Exploring a minibinder's interface with a cyclodeaminase/cyclohydrolase domain

The starting design is a 90-residue minibinder that lays its first two helices against a mostly helical patch on its target, a cyclodeaminase/cyclohydrolase domain-containing protein from the Terrabacteria group.

Target sequence: MTETSVRQLSTHISNQNHAMAGATIGASAALACSLGQVCVRLNIKHQEDTKEQVTMEEAASRLDAIRQQLLRLADEDGAAIAAFAALRDAGRELSGQEMLCQLPADITHFAIEAADILQQARPRIHQQQDDLEMAIRLLNGAARAAILLLDSNLRIWPEPELLATFEPVLAELLNEMQILDPVERIRT

Starting design: SGNYYLIQFGKLYVRLARAKKDGDEIPFDDFNALLAVFLDFLGDYFGGKDPDRYNRAKALMEAARDDPTGENVAALKQFVDDLEAEIDAQ

Backbone model:
Amino acid sequence: MTETSVRQLSTHISNQNHAMAGATIGASAALACSLGQVCVRLNIKHQEDTKEQVTMEEAASRLDAIRQQLLRLADEDGAAIAAFAALRDAGRELSGQEMLCQLPADITHFAIEAADILQQARPRIHQQQDDLEMAIRLLNGAARAAILLLDSNLRIWPEPELLATFEPVLAELLNEMQILDPVERIRT
Amino acid sequence: SGNYYLIQFGKLYVRLARAKKDGDEIPFDDFNALLAVFLDFLGDYFGGKDPDRYNRAKALMEAARDDPTGENVAALKQFVDDLEAEIDAQ
């Protein structure tokens, strides 16, 4: 799915008879990682010493790994919700609810981590500062949307075992999210 | 973890195949999406070092998709259950 063009992915999502929220959020977060990764990479040459260059190289490398993982999570969520919808529409016993909670939890976590890496990189960004802030805003939005998806699924499927597993996960993710900076004006 | 997702996608695929065996209309594209995801996790689990089991899993999944008899669904289910037991024993 995410191996296709953005146009093909967008058309596919719009044609489904079920919501592809997790896939949409995961793919969007991956694009934000791409923008953030570029901002970090283009500023490596502007660092004054080797330790700062290595720090920026490691940040870019971690963002690339997160980007790839978010694309995998988008594909996984898309496959899971399609199968869930097919079973539901056939009148079968529903399956995949645990996975449909774990996937948005993982998307939330990776979006927060990517945003934190970009926030920590701010002092080393000499050019593309506004693009960096745009990437951070997109990741903030993705994290908030993904945690909402998890919370929504727990309301729809309030089964004791599912709540026992994922209510603590939700609480931890809400706590992790507090590292995200508020959006501020770029101009004075 | 990757092993959690591997088993859950395998079980979900078996449930789709069972539904199709029982006469439900299950889209071919839904099988193919799960097949791709499952095989990706299975490849990671084997680390590229067990092509015989990888190819067997692929063949079982394709058979259950294309010809969802009780025998084909049961064979795939057994593969997934054996894989789960293997992972649980680690």
């Amino acid at each position: 799915m995410t191996e296709t063009s953005v146009r093909q992915l967008s058309t596919h999502i719009s044609n489904q008879n079920h919501a592809m929220a997790g896939a949409t959020i995961g793919a969007s977060a991956a694009l934000a990682c791409s923008l953030g990764q570029v901002c970090v990479r283009l500023n490596i040459k502007h660092q004054e010493d080797t330790k700062e260059q290595v720090t920026m190289e490691e940040a870019a490398s971690r963002l690339d790994a997160i980007r790839q993982q978010l694309l995998r999570l988008a594909d996984e969520d898309g496959a899971a919700i399609a199968a869930f919808a097919a079973l539901r529409d056939a009148g079968r016993e529903l399956s995949g609810q645990e996975m449909l909670c774990q996937l948005p939890a993982d998307i939330t976590h990776f979006a927060i981590e990517a945003a934190d890496i970009l926030q920590q990189a701010r002092p080393r960004i000499h050019q593309q500062q506004d693009d960096l802030e745009m990437a951070i805003r997109l990741l903030n939005g993705a994290a908030r949307a993904a945690i909402l998806l998890l919370d929504s699924n727990l309301r729809i499927w309030p089964e004791p075992e599912l709540l026992a597993t994922f209510e603590p996960v939700l609480a931890e993710l809400l706590n992790e999210m507090q590292i995200l900076d508020p959006v501020e004006r770029i101009r004075t | 973890s990757g092993n959690y997702y591997l088993i859950q996608f395998g079980k979900l695929y078996v449930r789709l195949a069972r539904a199709k065996k029982d006469g439900d209309e299950i889209p071919f594209d839904d099988f193919n999406a799960l097949l791709a995801v499952f095989l990706d996790f299975l490849g990671d689990y084997f680390g590229g070092k067990d092509p015989d089991r990888y190819n067997r899993a692929k063949a079982l999944m394709e058979a259950a998709r294309d010809d969802p008899t009780g025998e084909n669904v049961a064979a795939l289910k057994q593969f997934v259950d054996d894989l789960e037991a293997e992972i649980d024993a680690q």

The binder's first helix runs from the target's Q102 and M99 toward a loop carrying R92. Its second helix follows the target's A83, A79 and E76. All structures and outcomes here are computed predictions, not measurements. Each candidate edits the best binder so far, the incumbent, and is ranked against it.

What happens with Y to W at position 4 and R to A at position 15?

Prediction: The candidate ranks far higher and becomes the incumbent. On the first helix, W4 keeps tyrosine's contacts with the target's E98 and Q102 and adds M99. A15 gives up a hydrogen bond to target S95 and only grazes L87. The larger ring may cover the methionine better, though either edit could supply the gain.

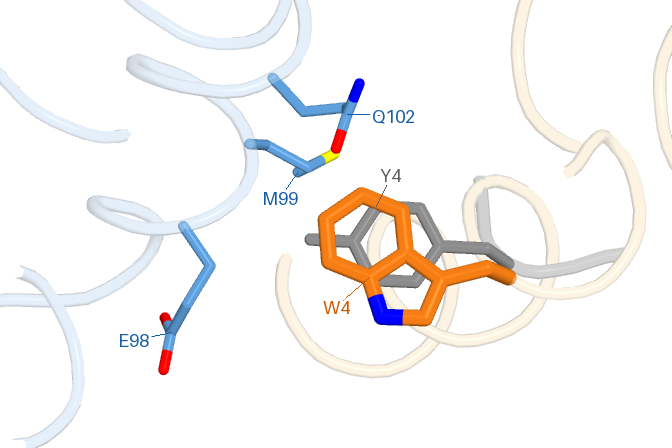
Y to W at position 4, with the old side chain gray, the new one orange, and target E98, M99 and Q102 blue. Each close-up shows one of several predicted models, with close polar atoms joined by dashes; the text goes by what most predictions agree on, which may be fewer bonds.

What about A to L at position 33 and V to L at position 37?

Prediction: This pair ranks far lower. On the second helix, L33 still meets target A79, and L37 touches D75 as well as E76. Elsewhere, binder Y5, F9 and L34 lose contacts, suggesting that the extra bulk props the helices apart.

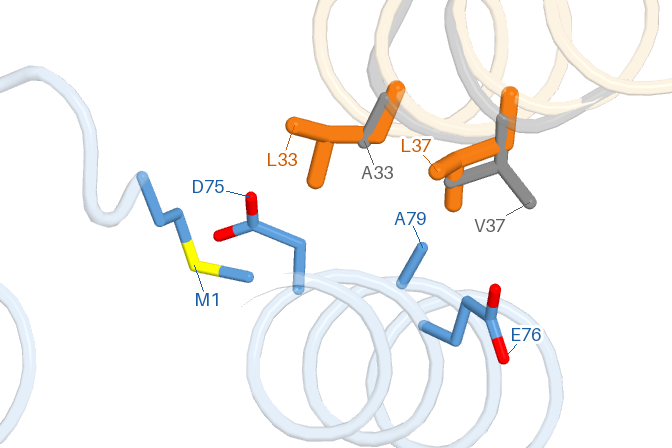
A to L at position 33 and V to L at position 37, near target M1, D75, E76 and A79.

How do R to T at position 18 and D to E at position 22 fare?

Prediction: They are tolerated, with little change in rank, and the incumbent stays. Late in the first helix, position 18 only brushes target R92 either way, while the longer acid at 22 preserves the salt bridge to it.

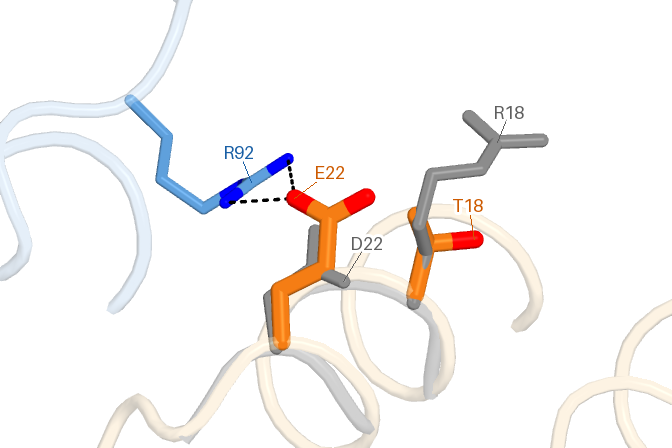
R to T at position 18 and D to E at position 22, beside target R92.

What follows from A to W at position 15 and V to W at position 37?

Prediction: The edits are severely damaging, and the binder cannot be placed with confidence. Previously, A15 grazed target L87 and V37 rested against E76. Crowding by the tryptophans is plausible, but there are no reliable new contacts to show it.

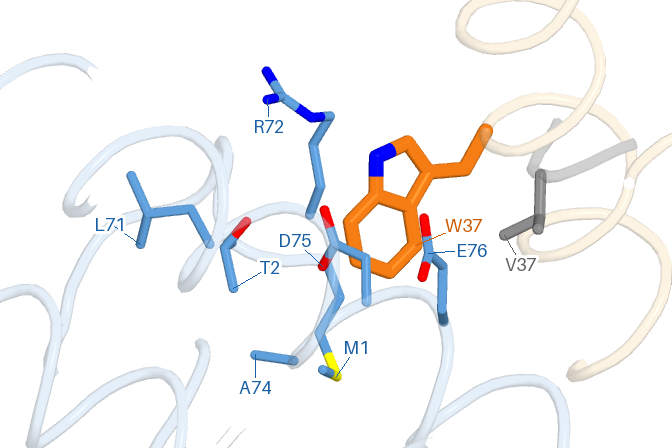
V to W at position 37, overlaid on the incumbent's pose, with target M1, T2, L71, R72, A74, D75 and E76.

How about F to H at position 9 and L to K at position 35?

Prediction: The candidate ranks lower. H9, on the first helix, keeps target E76 and M99 but loses A80, while second-helix position 35 has no lasting target contact in either form. New contacts elsewhere, including a salt bridge from binder D40 to target R72, do not compensate. A smaller, more polar ring may suit this site less well.

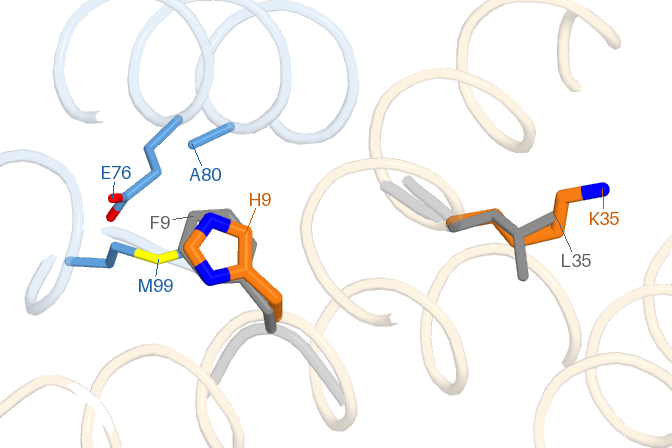
F to H at position 9 and L to K at position 35, with target E76, A80 and M99.

What do Q to V at position 8 and L to F at position 34 do?

Prediction: The design falls far below the incumbent, and its placement is uncertain. Binder Q8 had leaned on target M99, and L34 on A79 and A83. A rigid ring may fit poorly against those alanines, or valine may weaken the first helix, but the cause is unresolved.

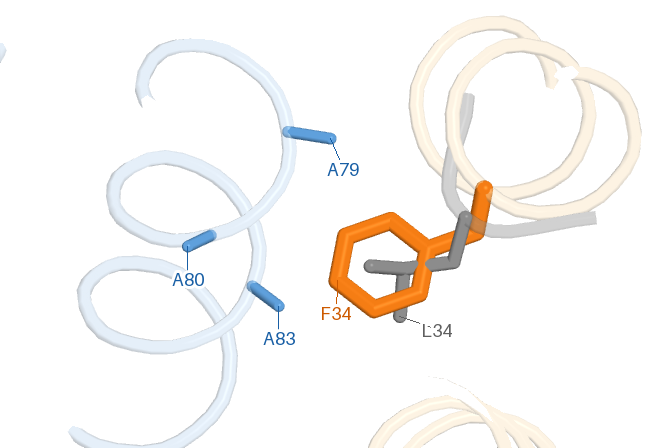
L to F at position 34, with target A79, A80 and A83.

Where do L to Q at position 12 and F to R at position 41 lead?

Prediction: Together they are advantageous, and both pass into a new incumbent. On the first helix, L12 lay against target A83 and S95; glutamine keeps A83 and hydrogen-bonds to the backbone of A80 and S95. On the second, R41 replaces a ring resting on target E76 with a salt bridge, although it also lies against the target's positive R72. Both edits offer polar groups a partner, which may explain the gain.

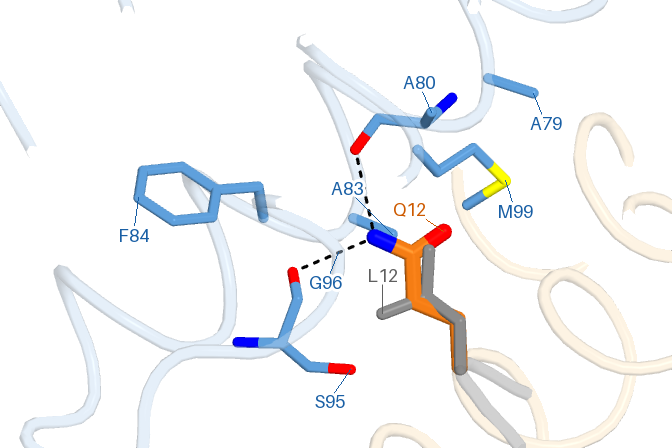
L to Q at position 12, among target A79, A80, A83, F84, S95, G96 and M99.

What comes of I to Y at position 26 and D to W at position 44?

Prediction: The result ranks much lower. In the binder's loop, I26 hardly reached target A86, whereas tyrosine lies against A86 and A90. On the second helix, W44 touches target R72 but forfeits aspartate's salt bridge. That lost charge pairing may outweigh the added packing.

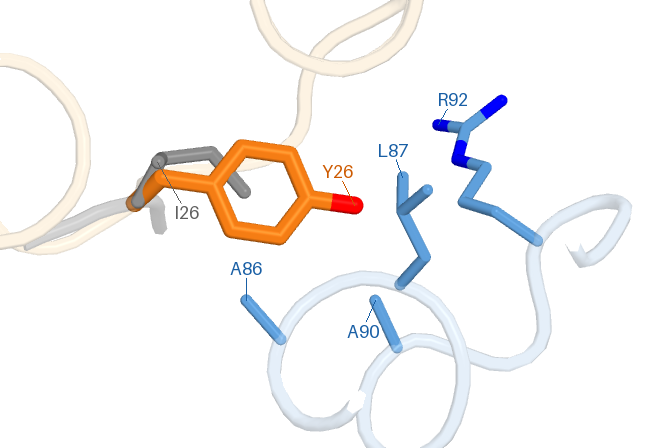
I to Y at position 26, near target A86, L87, A90 and R92.

How does the design respond to R to E at position 18 and F to I at position 28?

Prediction: It ranks about level, so neither edit is kept. Position 18 still only skims target R92 despite the reversed charge, and second-helix position 28 makes no steady contact before or after. Binder Q12 loses its hydrogen bond to the target's S95 backbone at no evident cost.

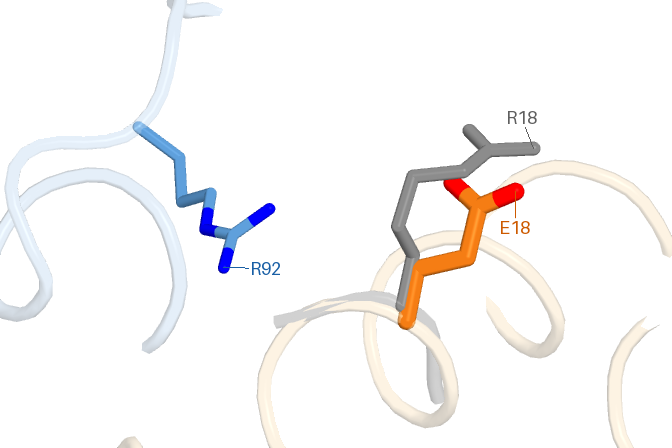
R to E at position 18, beside target R92.

And Q to S at position 12 with L to V at position 16?

Prediction: The pair is tolerated, without displacing the incumbent. S12 loses glutamine's backbone hydrogen bonds and scarcely reaches target A83, while V16 retains leucine's contacts with A83 and L87. Those hydrogen bonds therefore look dispensable.

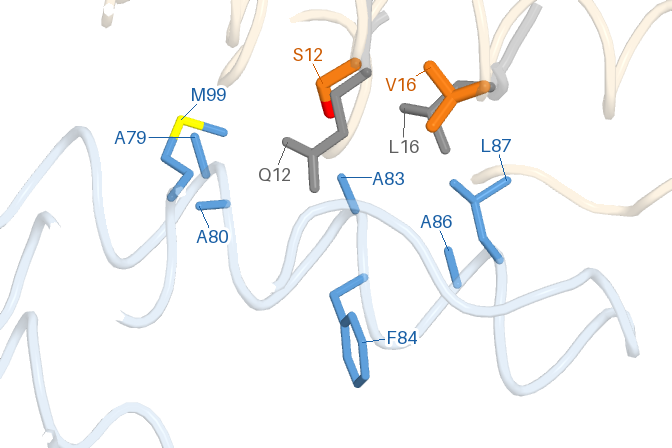
Q to S at position 12 and L to V at position 16, with target A79, A80, A83, F84, A86, L87 and M99.

What is the effect of L to Y at position 34 and R to W at position 41?

Prediction: The combination is strongly damaging. Y34 adds target A80 to leucine's A79 and A83, and W41 touches R72 and E76, exchanging the E76 salt bridge for a hydrogen bond. Lost charge, excess bulk or both could be responsible.

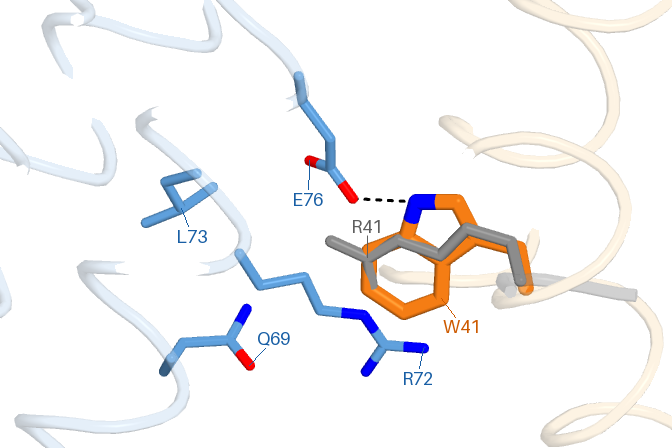
R to W at position 41, near target Q69, R72, L73 and E76.

How do F to V at position 9 and R to H at position 41 compare?

Prediction: They rank far below the incumbent. V9 holds target M99 but no longer reaches E76, and H41 offers E76 a hydrogen bond in place of a salt bridge. Binder V37 also loses contacts. Mostly neutral histidine is probably a poor substitute for arginine, though the missing ring at 9 may matter too.

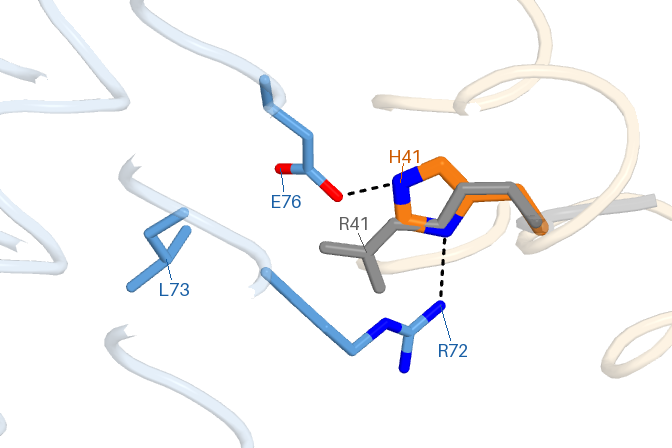
R to H at position 41, with target R72, L73 and E76.

What happens with F to D at position 9 and D to L at position 30?

Prediction: This candidate ranks lower. D9 abandons the ring's packing against target E76 and M99 and puts a negative charge near E76, a likely source of repulsion. On the second helix, L30 keeps target A82 and adds A83 without rescuing the pair.

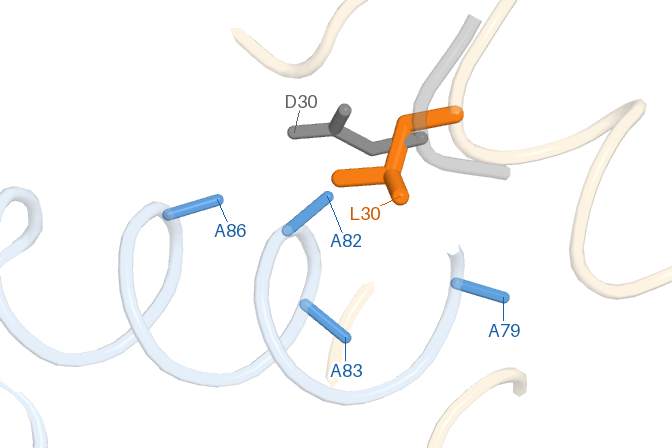
D to L at position 30, near target A79, A82, A83 and A86.

What about D to P at position 24 and R to E at position 41?

Prediction: The rank drops steeply. In the binder's loop, P24 keeps target A90 but loses the salt bridge to R92. E41 now pairs with target R72 and sits near the like-charged E76, reversing arginine's arrangement. Either disruption could account for the fall.

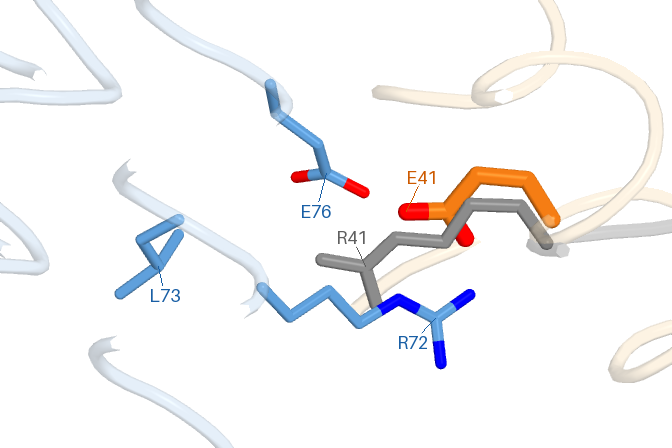
R to E at position 41, with target R72, L73 and E76.

Where do Q to W at position 12 and R to E at position 18 land?

Prediction: They rank roughly even with the incumbent, which stays. W12 keeps the hydrogen bond to target S95's backbone and spreads across A80, A83, G96, M99 and L100, while position 18 remains at the fringe of R92. Binder Y5 loses hydrogen bonds to the target's backbone, perhaps offsetting the broader packing.

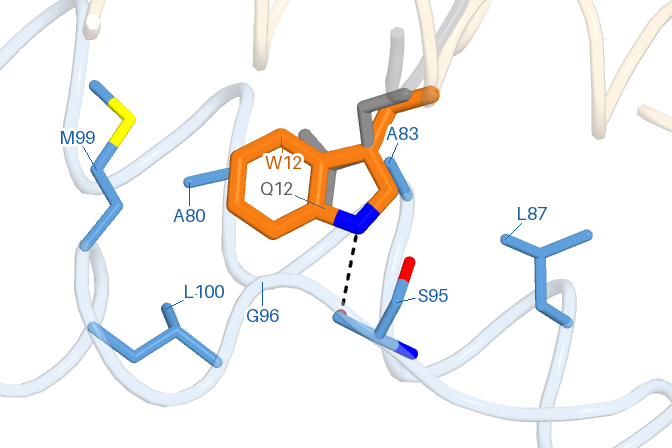
Q to W at position 12, among target A80, A83, L87, S95, G96, M99 and L100.

The best design overall carries W4, A15, Q12 and R41. It ranks far higher than the start, and its interface is predicted with confidence.

Final design: SGNWYLIQFGKQYVALARAKKDGDEIPFDDFNALLAVFLDRLGDYFGGKDPDRYNRAKALMEAARDDPTGENVAALKQFVDDLEAEIDAQ

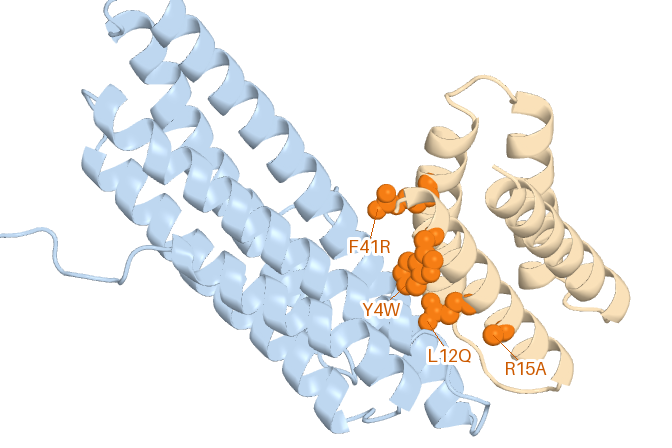
The final complex, with the target pale blue, the binder pale orange and side chains that differ from the start as orange spheres.

Against this target, the predictions favor aromatic binder residues at 4, 5 and 9 around the target's M99, with Y5 also hydrogen-bonding to target D106 and the backbone of Q102 and L103. Along the target's alanine-rich helix, they favor modest nonpolar side chains such as the binder's A33, L34 and V37. Complementary charges flank that patch: binder R41 faces target E76, acids at 40 and 44 face R72, and acids at 22 and 24 face R92.

Binder positions 12 and 18 appear permissive, and 16 accepts leucine or valine. Because the edits come in pairs, individual preferences remain inferences. Still, the predictions argue against adding bulk at 33, 34 and 37, replacing F9 with something smaller or polar, or giving up the charges at 24, 41 and 44.